Fitting a Nanobody to a HigA-Family Antidote Protein

The surface to be covered has two characters. One part is a greasy patch on the target's helices, where aromatic and aliphatic side chains sit beside a few polar ones. The other is the loop at the start of the chain, rich in proline and arginine, so it offers both flat surfaces and positive charge. The target is the addiction module antidote protein of the HigA family, from the Terrabacteria group, and the binder is a nanobody. Structures and outcomes here are all computed; nothing said about binding has been measured.

Target sequence: MRVPTNRRPPHPGRILRKYFLDNLGIDQQQLANGIGVEYKRINSIVNERRDISEDTALRLAKYFGNTPGFWLNLQSVYNLYKAEQKVREELDKIRTFTVSSCTSEQIESDRITNIDKGDSSILANSPRDD
Starting binder sequence: QVQLVESGGGLVQAGGSLRLSCAASGFYFDLYDAHWYRQAPGKEREWVAAITVILGRTHYADSVKGRFTISRDNAKNTVYLQMNSLKPEDTAVYYCNVGETILYDEPESYWGQGTQVTVSS

Computed backbone of the complex, before any changes:
């Protein structure tokens, strides 16, 4: 699933600080002790200087009772946004591979329709009366 | 690409139970709050229950408190609605919805196609 590139997601450290530390009244030293890591690791994450690694994601998930995927998905969304901003012009030059774009006469005429981009028939059933 | 698929609906006698499931794919399900809504024939869609992404807190409409339980299994990308002590007025199409996310200030909303629940007297 692709992250929307026109909206900047928060660094996972902001989510950790706002929704876990501040909301639960847990300071950074308490968290570091609770998950068995150096204070500097927690401080660097919450100040947005350090990524959440797989090791850290496992420890946070155990401590807070959620999943490692929660933390890793936050990190992935942030990283993909930043990466796409850096390479957007190069990505715009890449053409999506399809069998039908091949010009060789040696290729059989079987056509592969690209996976439908979802003409959003599913989304068209999403009511907007909330 | 994004899909929410409800299942588990059916016909049940009053006082009975059903468990609805909503399987999610094509997005980071564990970063979204999840909801159940329902719509009876000729009525407006009404909110039933919610479970938050932060700490899994649950919320219920007054009409279902004590009878319905929402839960989620993020490893299976699935949200559930356990419905006990069903009444004929619970008859409706039940919809799964994800809307609010911690990723963005503006909510994104995705809906399933719904599953019919019919409670006979």

Residues are numbered sequentially along each chain. On the target, the helical patch includes Ile15, Tyr19, Phe20, Leu24, Phe70, Asn73, Leu74 and Val77, and the loop runs from Met1 to Pro10, with Arg7 and Arg8 in it. In the starting model, the binder's CDR1 (Tyr28, Asp30, Leu31) lies on the helix around Asn73, CDR2 (Val53, Ile54, Leu55) covers Phe70, Tyr19, Phe20 and Leu24, and CDR3 reaches both the patch (Ile102, Leu103) and the loop (Tyr104, Glu108).

Problem 1. The swaps are Asp30 to Asn, Glu100 to Asp and Glu106 to Asp. Asp30 hydrogen-bonds to Asn73 and to the backbone of Phe70; Glu100 has no steady contact, and Glu106 only grazes Arg7. With respect to the target, is the variant predicted to bind more tightly than the best design so far, here the start?

Solution 1. Yes, it is predicted to bind more tightly, and it becomes the best design so far. Asn30 keeps Asn73 and now bonds to the backbone of Gly69. Asp100 forms a salt bridge with Arg7, and the backbone of Asp106 hydrogen-bonds to Arg7. The pose shifts, and Ile102 and Leu103 lose some packing. The likely gain is better-used negative charge near Arg7, though the three swaps cannot be separated.

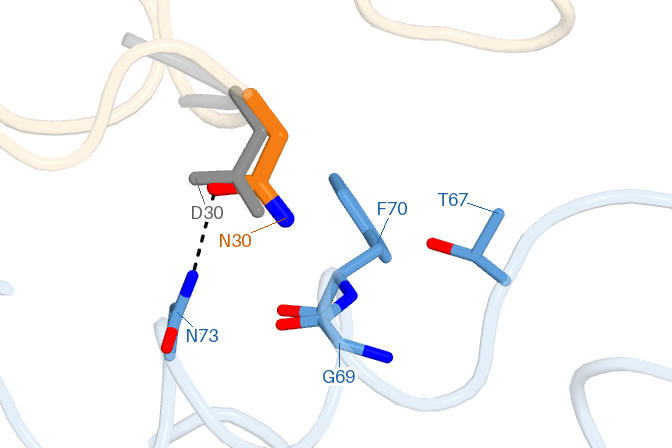
Asp30 to Asn in the binder, old side chain gray and new one orange, with the target's Thr67, Gly69, Phe70 and Asn73 in blue. These views use one predicted model apiece and draw its polar contacts as dashes; the description keeps to bonds found in a majority of the models.

Problem 2. Now Leu55 to Phe, Thr101 to Ile and Tyr110 to Trp. Leu55 packs against the target's Leu24, Thr101 against Arg128, and Tyr110 lightly meets Arg7. Do these swaps compromise predicted binding?

Solution 2. Yes, by a wide margin, and the variant is dropped. The model settles on no reliable placement, so there are no new contacts to read, and the old ones do not show which swap is at fault.

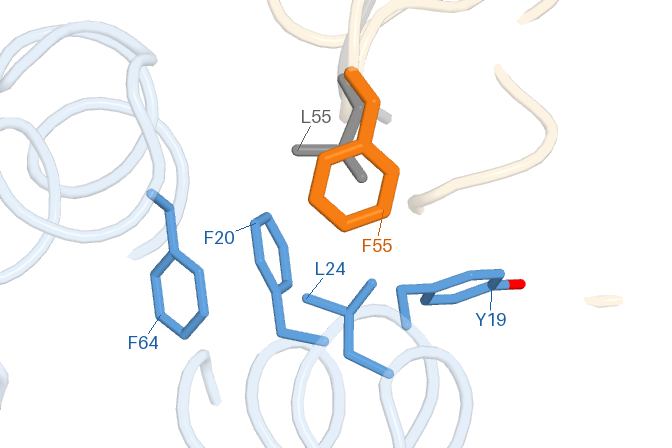
Leu55 to Phe in the binder, with the target's Tyr19, Phe20, Leu24 and Phe64.

Problem 3. Take Asn30 to Phe, Leu31 to Phe and Pro107 to Lys. Asn30 hydrogen-bonds to Asn73 and the Gly69 backbone, Leu31 packs on Phe70, Asn73 and Leu74, and Pro107 makes slight contact with Arg7. Is the interaction likely to be reinforced?

Solution 3. No, it is likely undermined, and badly; the previous best stands. No trustworthy pose emerges. One plausible cause is that a Phe side chain cannot make the hydrogen bonds of Asn30.

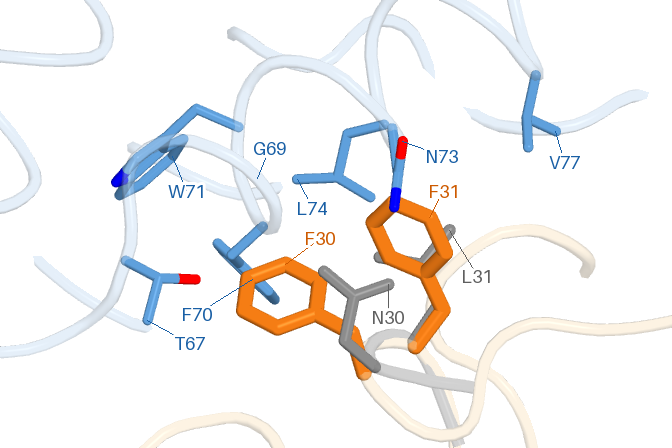
Leu31 to Phe and Asn30 to Phe, laid onto the earlier pose, with the target's Thr67, Gly69, Phe70, Trp71, Asn73, Leu74 and Val77.

Problem 4. Take Tyr28 to Phe, Leu31 to Met and Tyr110 to Asn. Tyr28 packs on Asn73, Ser76 and Val77, Leu31 on Phe70, Asn73 and Leu74, and Tyr110 brushes Arg7. Is the variant a weaker or stronger predicted partner?

Solution 4. Weaker, it appears, and by a lot; it is not kept. The binder cannot be placed with confidence. Phe and Met are fairly close replacements for Tyr and Leu, so the old contacts alone do not explain so large a drop.

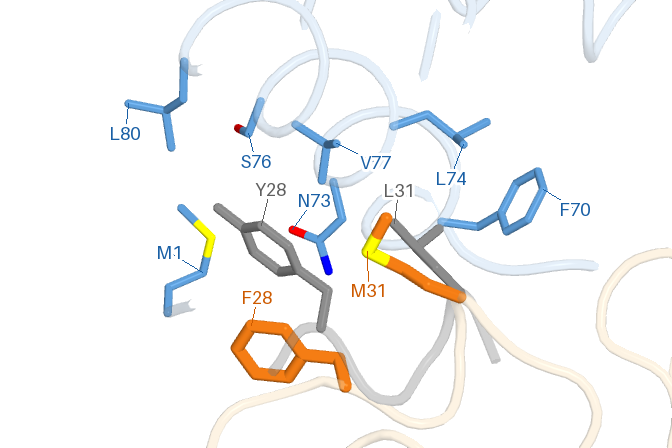
Tyr28 to Phe and Leu31 to Met, laid onto the earlier pose, with the target's Met1, Phe70, Asn73, Leu74, Ser76, Val77 and Leu80.

Problem 5. Consider Tyr28 to Arg, Asp100 to Pro and Tyr104 to Phe. Tyr28 packs on Asn73, Ser76 and Val77; Asp100 holds a salt bridge with Arg7; Tyr104 packs on Pro4, Arg7, Arg8 and Pro9. Do the swaps leave predicted binding unchanged?

Solution 5. No, it goes down steeply, and the best design so far is retained. The new pose is too uncertain to interpret. Pro100 has no charge to offer Arg7, which may be part of the loss.

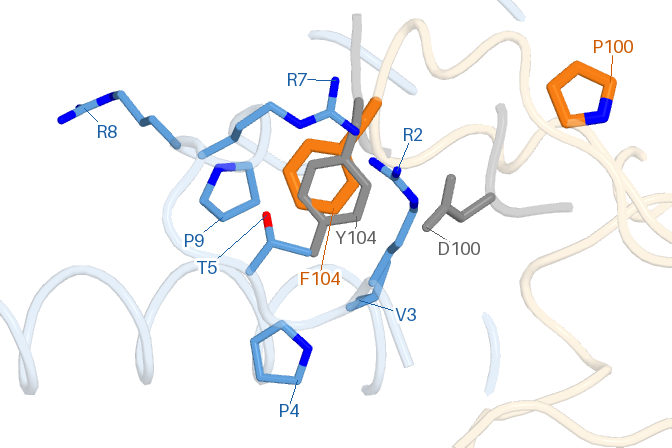
Tyr104 to Phe and Asp100 to Pro, with the target's Arg2, Val3, Pro4, Thr5, Arg7, Arg8 and Pro9.

Problem 6. If we make Tyr28 to Arg, Leu31 to Arg and Ser109 to Arg, do we lose predicted affinity? Tyr28 and Leu31 pack on the helix as before, and Ser109 has no steady contact.

Solution 6. Yes, it falls sharply, and the variant is set aside. Again no pose can be relied on. Charged side chains probably suit the greasy ground around Phe70, Leu74 and Val77 poorly.

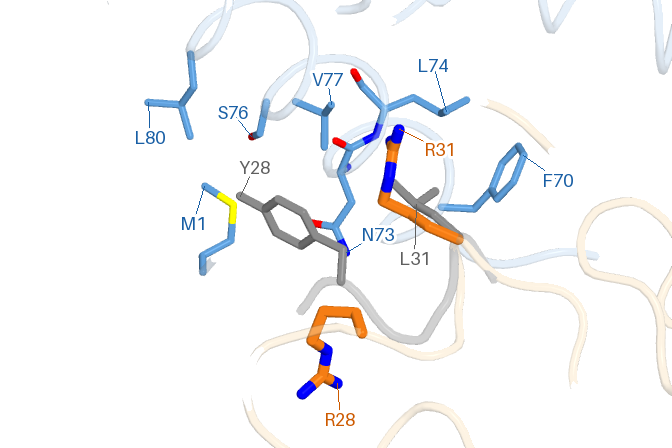
Tyr28 to Arg and Leu31 to Arg, laid onto the earlier pose, with the target's Met1, Phe70, Asn73, Leu74, Ser76, Val77 and Leu80.

Problem 7. Take Gly99 to Ala, Ile102 to Phe and Ser109 to Lys. Only Ile102 has steady contacts, packing on Tyr19, Phe70 and Arg128. Is the variant predicted to bind more tightly than the best design so far?

Solution 7. No; predicted binding is plainly weaker, and the swaps are not carried forward. The pose shifts. Phe102 keeps Tyr19 and Phe70, gains Ile15 and gives up Arg128, while Ala99 and Lys109 touch nothing steadily. These contacts do not clearly account for the loss.

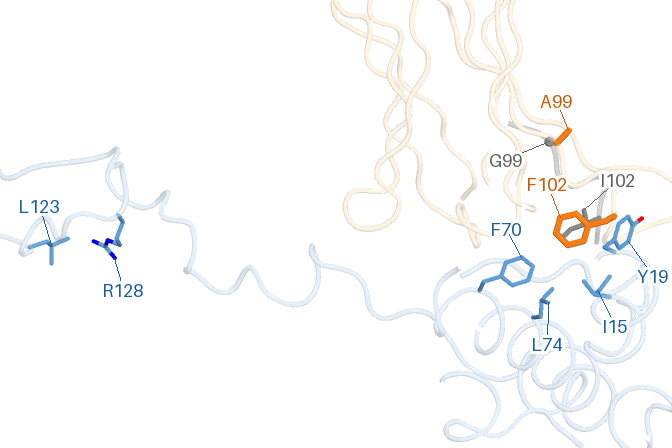
Ile102 to Phe and Gly99 to Ala, with the target's Ile15, Tyr19, Phe70, Leu74, Leu123 and Arg128.

Problem 8. Take Gly26 to Tyr, Asn30 to Thr and Ile102 to Phe. Gly26 sits lightly by Met1 and Arg2, Asn30 hydrogen-bonds to Asn73 and the Gly69 backbone, and Ile102 packs on Tyr19, Phe70 and Arg128. Do they compromise predicted binding?

Solution 8. Yes, heavily; the earlier design remains the reference. No dependable pose is found. Thr is smaller than Asn and lacks its amide, so the bonds at position 30 may suffer, but the other two swaps could matter as much.

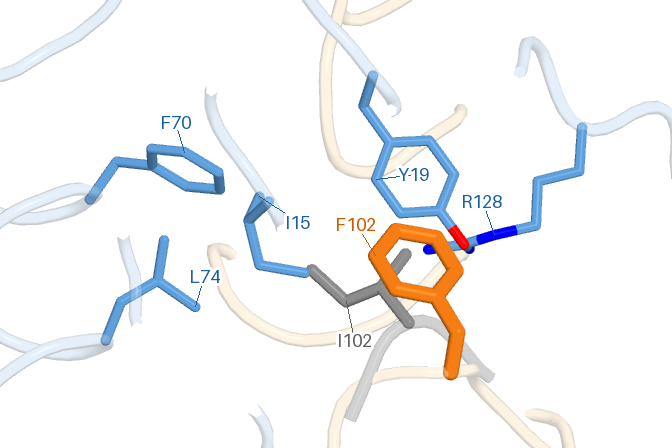
Ile102 to Phe, laid onto the earlier pose, with the target's Ile15, Tyr19, Phe70, Leu74 and Arg128.

Problem 9. Take Tyr28 to Phe, Tyr104 to His and Tyr110 to Phe. Tyr28 packs on Asn73, Ser76 and Val77, Tyr104 on Pro4, Arg7, Arg8 and Pro9, and Tyr110 just reaches Arg7. Is the predicted interaction likely to be reinforced?

Solution 9. No, it is likely undermined, by a plain margin, and the variant is rejected. Phe28 still packs on Asn73 and Val77 and adds Met1, but His104 keeps only Arg7, and Phe110 has no steady contact. In the shifted pose Ile102 gains Ile15 while Asp100 loses its salt bridge with Arg7. The smaller ring at 104 probably covers less of the loop.

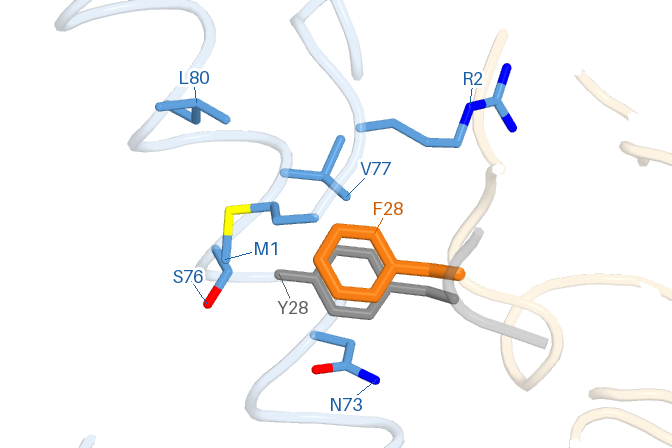
Tyr28 to Phe, with the target's Met1, Arg2, Asn73, Ser76, Val77 and Leu80.

Problem 10. Take Asp100 to Leu, Asp106 to Ala and Glu108 to Gly. All three old residues engage Arg7: Asp100 and Glu108 by salt bridges, Asp106 by a backbone hydrogen bond. Is the variant a weaker or stronger predicted partner?

Solution 10. Weaker, it appears, by a large margin, so nothing changes in the best design so far. The placement is unreliable. Three negative charges vanish beside a positive Arg7, which is a likely cause.

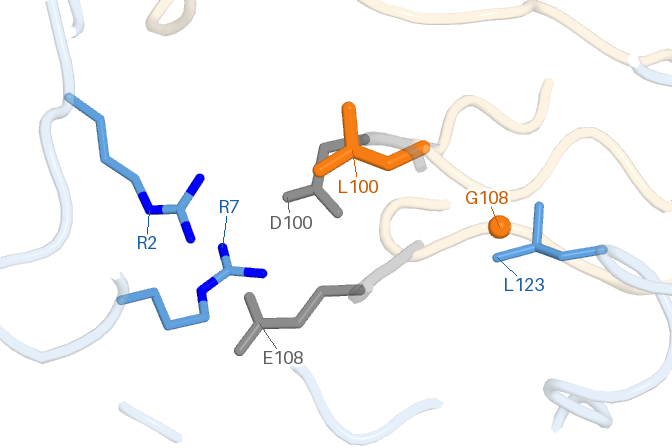
Glu108 to Gly and Asp100 to Leu, laid onto the earlier pose, with the target's Arg2, Arg7 and Leu123.

Problem 11. Take Thr52 to Asp, Leu55 to Phe and Tyr110 to Trp. Thr52 has no steady contact, Leu55 packs on Leu24, and Tyr110 skims Arg7. Problem 2 held the same swaps at 55 and 110, with Thr101 to Ile in place of Thr52 to Asp. Do these leave predicted binding unchanged?

Solution 11. No, it goes up, and this variant becomes the best design so far. Phe55 packs on both Phe20 and Leu24, while Asp52 and Trp110 have no steady contact. The larger aromatic ring probably suits this greasy spot. Comparison with Problem 2 suggests that Thr101 to Ile hurts, that Thr52 to Asp helps, or both.

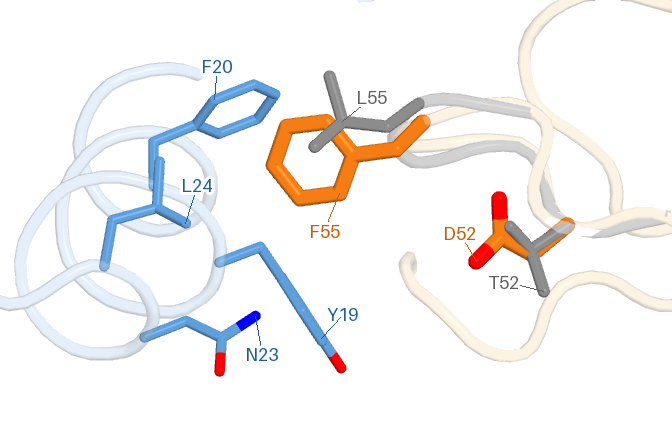
Leu55 to Phe and Thr52 to Asp, the old binder laid onto the new pose, with the target's Tyr19, Phe20, Asn23 and Leu24.

Problem 12. If we make Phe27 to Leu, Tyr104 to Asn and Asp105 to Phe, do we lose predicted affinity? Phe27 packs on Met1, Tyr104 on Arg7, Arg8 and Pro9, and Asp105 forms salt bridges with Arg14 and Lys18.

Solution 12. Yes, it falls a long way, and the swaps are discarded. No firm pose results. Phe105 cannot pair with the positive Arg14 and Lys18, a probable part of the cost.

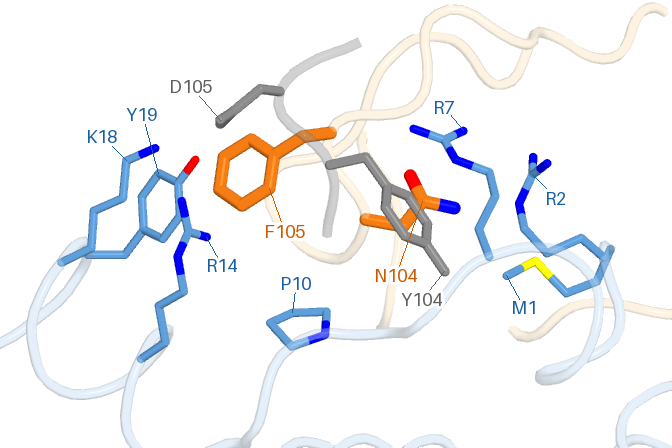
Tyr104 to Asn and Asp105 to Phe, laid onto the earlier pose, with the target's Met1, Arg2, Arg7, Pro10, Arg14, Lys18 and Tyr19.

Problem 13. Take Tyr28 to Leu, Leu31 to Pro and Tyr104 to Gly. Tyr28 packs on Asn73, Ser76 and Val77, Leu31 on Phe70, Asn73 and Leu74, and Tyr104 on Arg7, Arg8 and Pro9. Is the variant predicted to bind more tightly?

Solution 13. No; predicted binding is far weaker, and the best design so far is unchanged. The model gives no pose worth reading. All three replacements are smaller, so less side chain is probably available for packing.

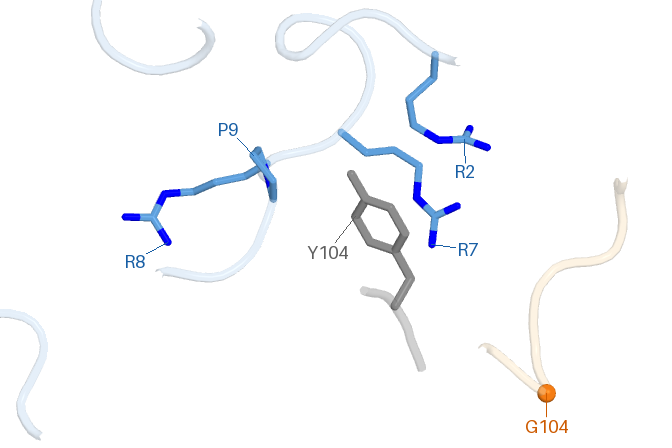
Tyr104 to Gly, laid onto the earlier pose, with the target's Arg2, Arg7, Arg8 and Pro9.

Problem 14. Take Phe29 to Leu, Asn30 to Phe and Phe55 to Gly. Phe29 has no steady contact, Asn30 hydrogen-bonds to Asn73 and the Gly69 backbone, and Phe55 packs on Phe20 and Leu24. Do they compromise predicted binding?

Solution 14. Yes, severely, and the variant goes no further. Its pose is unresolved. Gly55 has no side chain to pack and Phe30 none that can hydrogen-bond, so either could contribute.

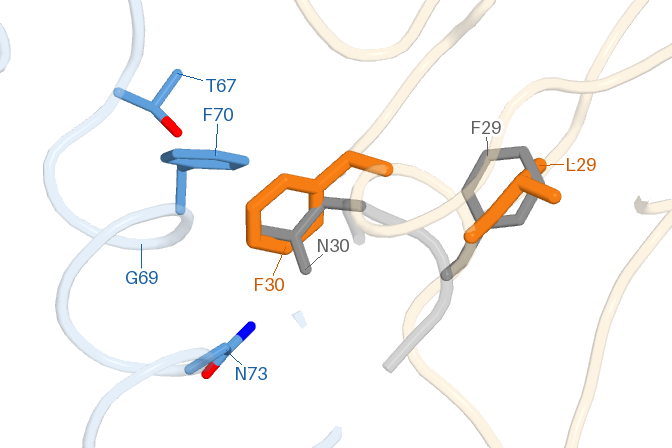
Asn30 to Phe and Phe29 to Leu, laid onto the earlier pose, with the target's Thr67, Gly69, Phe70 and Asn73.

Problem 15. Take Gly26 to Phe, Tyr28 to Leu and Phe55 to Tyr. Gly26 is only marginally in touch with Met1, Tyr28 packs on Asn73, Ser76 and Val77, and Phe55 on Phe20 and Leu24. Is the predicted interaction likely to be reinforced?

Solution 15. No, it is likely undermined, and strongly; the design before it is kept. Here the contacts can be read. Phe26 has no steady contact, Leu28 retains only Asn73, and Tyr55 trades its packing for a hydrogen bond to the backbone of Tyr19. Val53 also loses Phe70 as the pose shifts. Lost greasy packing is the likely reason.

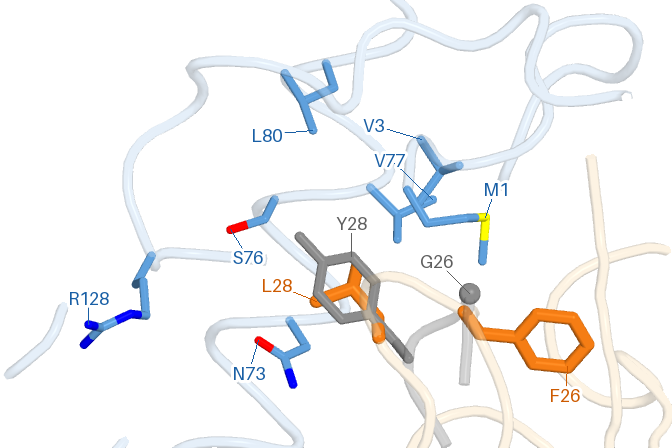
Tyr28 to Leu and Gly26 to Phe, with the target's Met1, Val3, Asn73, Ser76, Val77, Leu80 and Arg128.

Problem 16. Take Phe29 to Leu, Gly99 to Glu and Pro107 to Lys. None of the old residues has a steady contact with the target. Is the variant a weaker or stronger predicted partner?

Solution 16. Stronger, it appears, by a plain margin, and it becomes the best design so far. The new residues touch nothing steadily either. Around them the pose shifts: Leu31 adds Val77, and Asp106 exchanges its backbone hydrogen bond for a salt bridge with Arg7, while Tyr28 loses Ser76 and Asn30 loses the Gly69 backbone. Any benefit is presumably indirect, and the contacts do not settle how it arises.

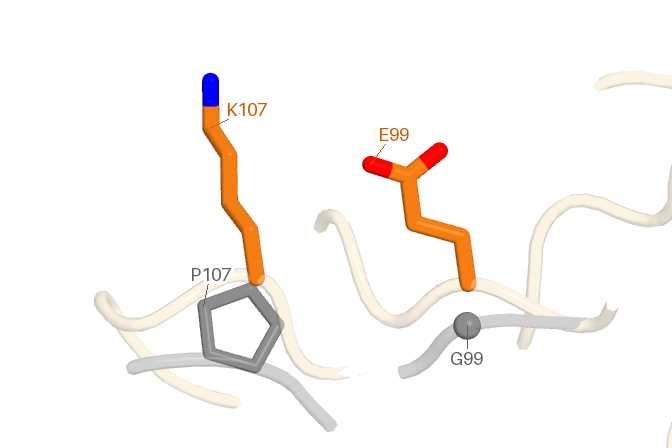
Pro107 to Lys and Gly99 to Glu in the binder, with no target residue close enough to be drawn.

That variant is the overall best, with a large predicted gain over the start. It carries nine swaps, three from each of Problems 1, 11 and 16.

Final binder sequence: QVQLVESGGGLVQAGGSLRLSCAASGFYLNLYDAHWYRQAPGKEREWVAAIDVIFGRTHYADSVKGRFTISRDNAKNTVYLQMNSLKPEDTAVYYCNVEDTILYDDKESWWGQGTQVTVSS

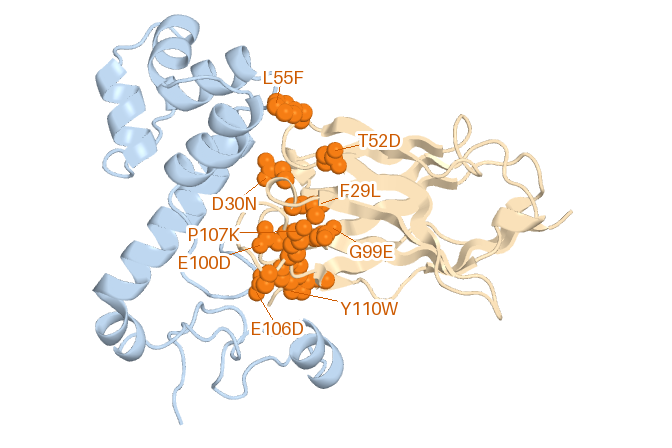
The whole final complex, target pale blue and binder pale orange, with the side chains that differ from the start as orange spheres.

What does this target want from a binder? On the helical patch, the predictions favor Tyr at 28 and Leu at 31, packing around Phe70, Asn73, Leu74 and Val77. Every replacement tried at either position lost, though always in company. Position 30 favors Asn, which bonds to Asn73; Phe and Thr there came with large losses. Position 55 favors Phe against Phe20 and Phe64; Gly and Tyr appeared only in losing sets, and Phe itself won in one set and lost in another. Ile102 is best left alone, since Phe there lost twice.

On the loop, the predictions favor Tyr at 104, which in the final model packs on Val3, Arg7, Arg8, Pro9 and Pro10 and hydrogen-bonds to the backbones of Arg7 and Arg8. Phe, His, Asn and Gly all appeared in losing sets. Acidic residues suit the ground near Arg7, and Asp106 holds the salt bridge in the final model. Trp110 finally packs on Pro4 and Thr5, but its record is mixed, like that of Phe55.

What the predictions disfavor is charge placed on the greasy patch, acids stripped from beside Arg7, and small side chains where broad ones pack. Since swaps always came in threes, these remain leanings, not proofs about any single residue.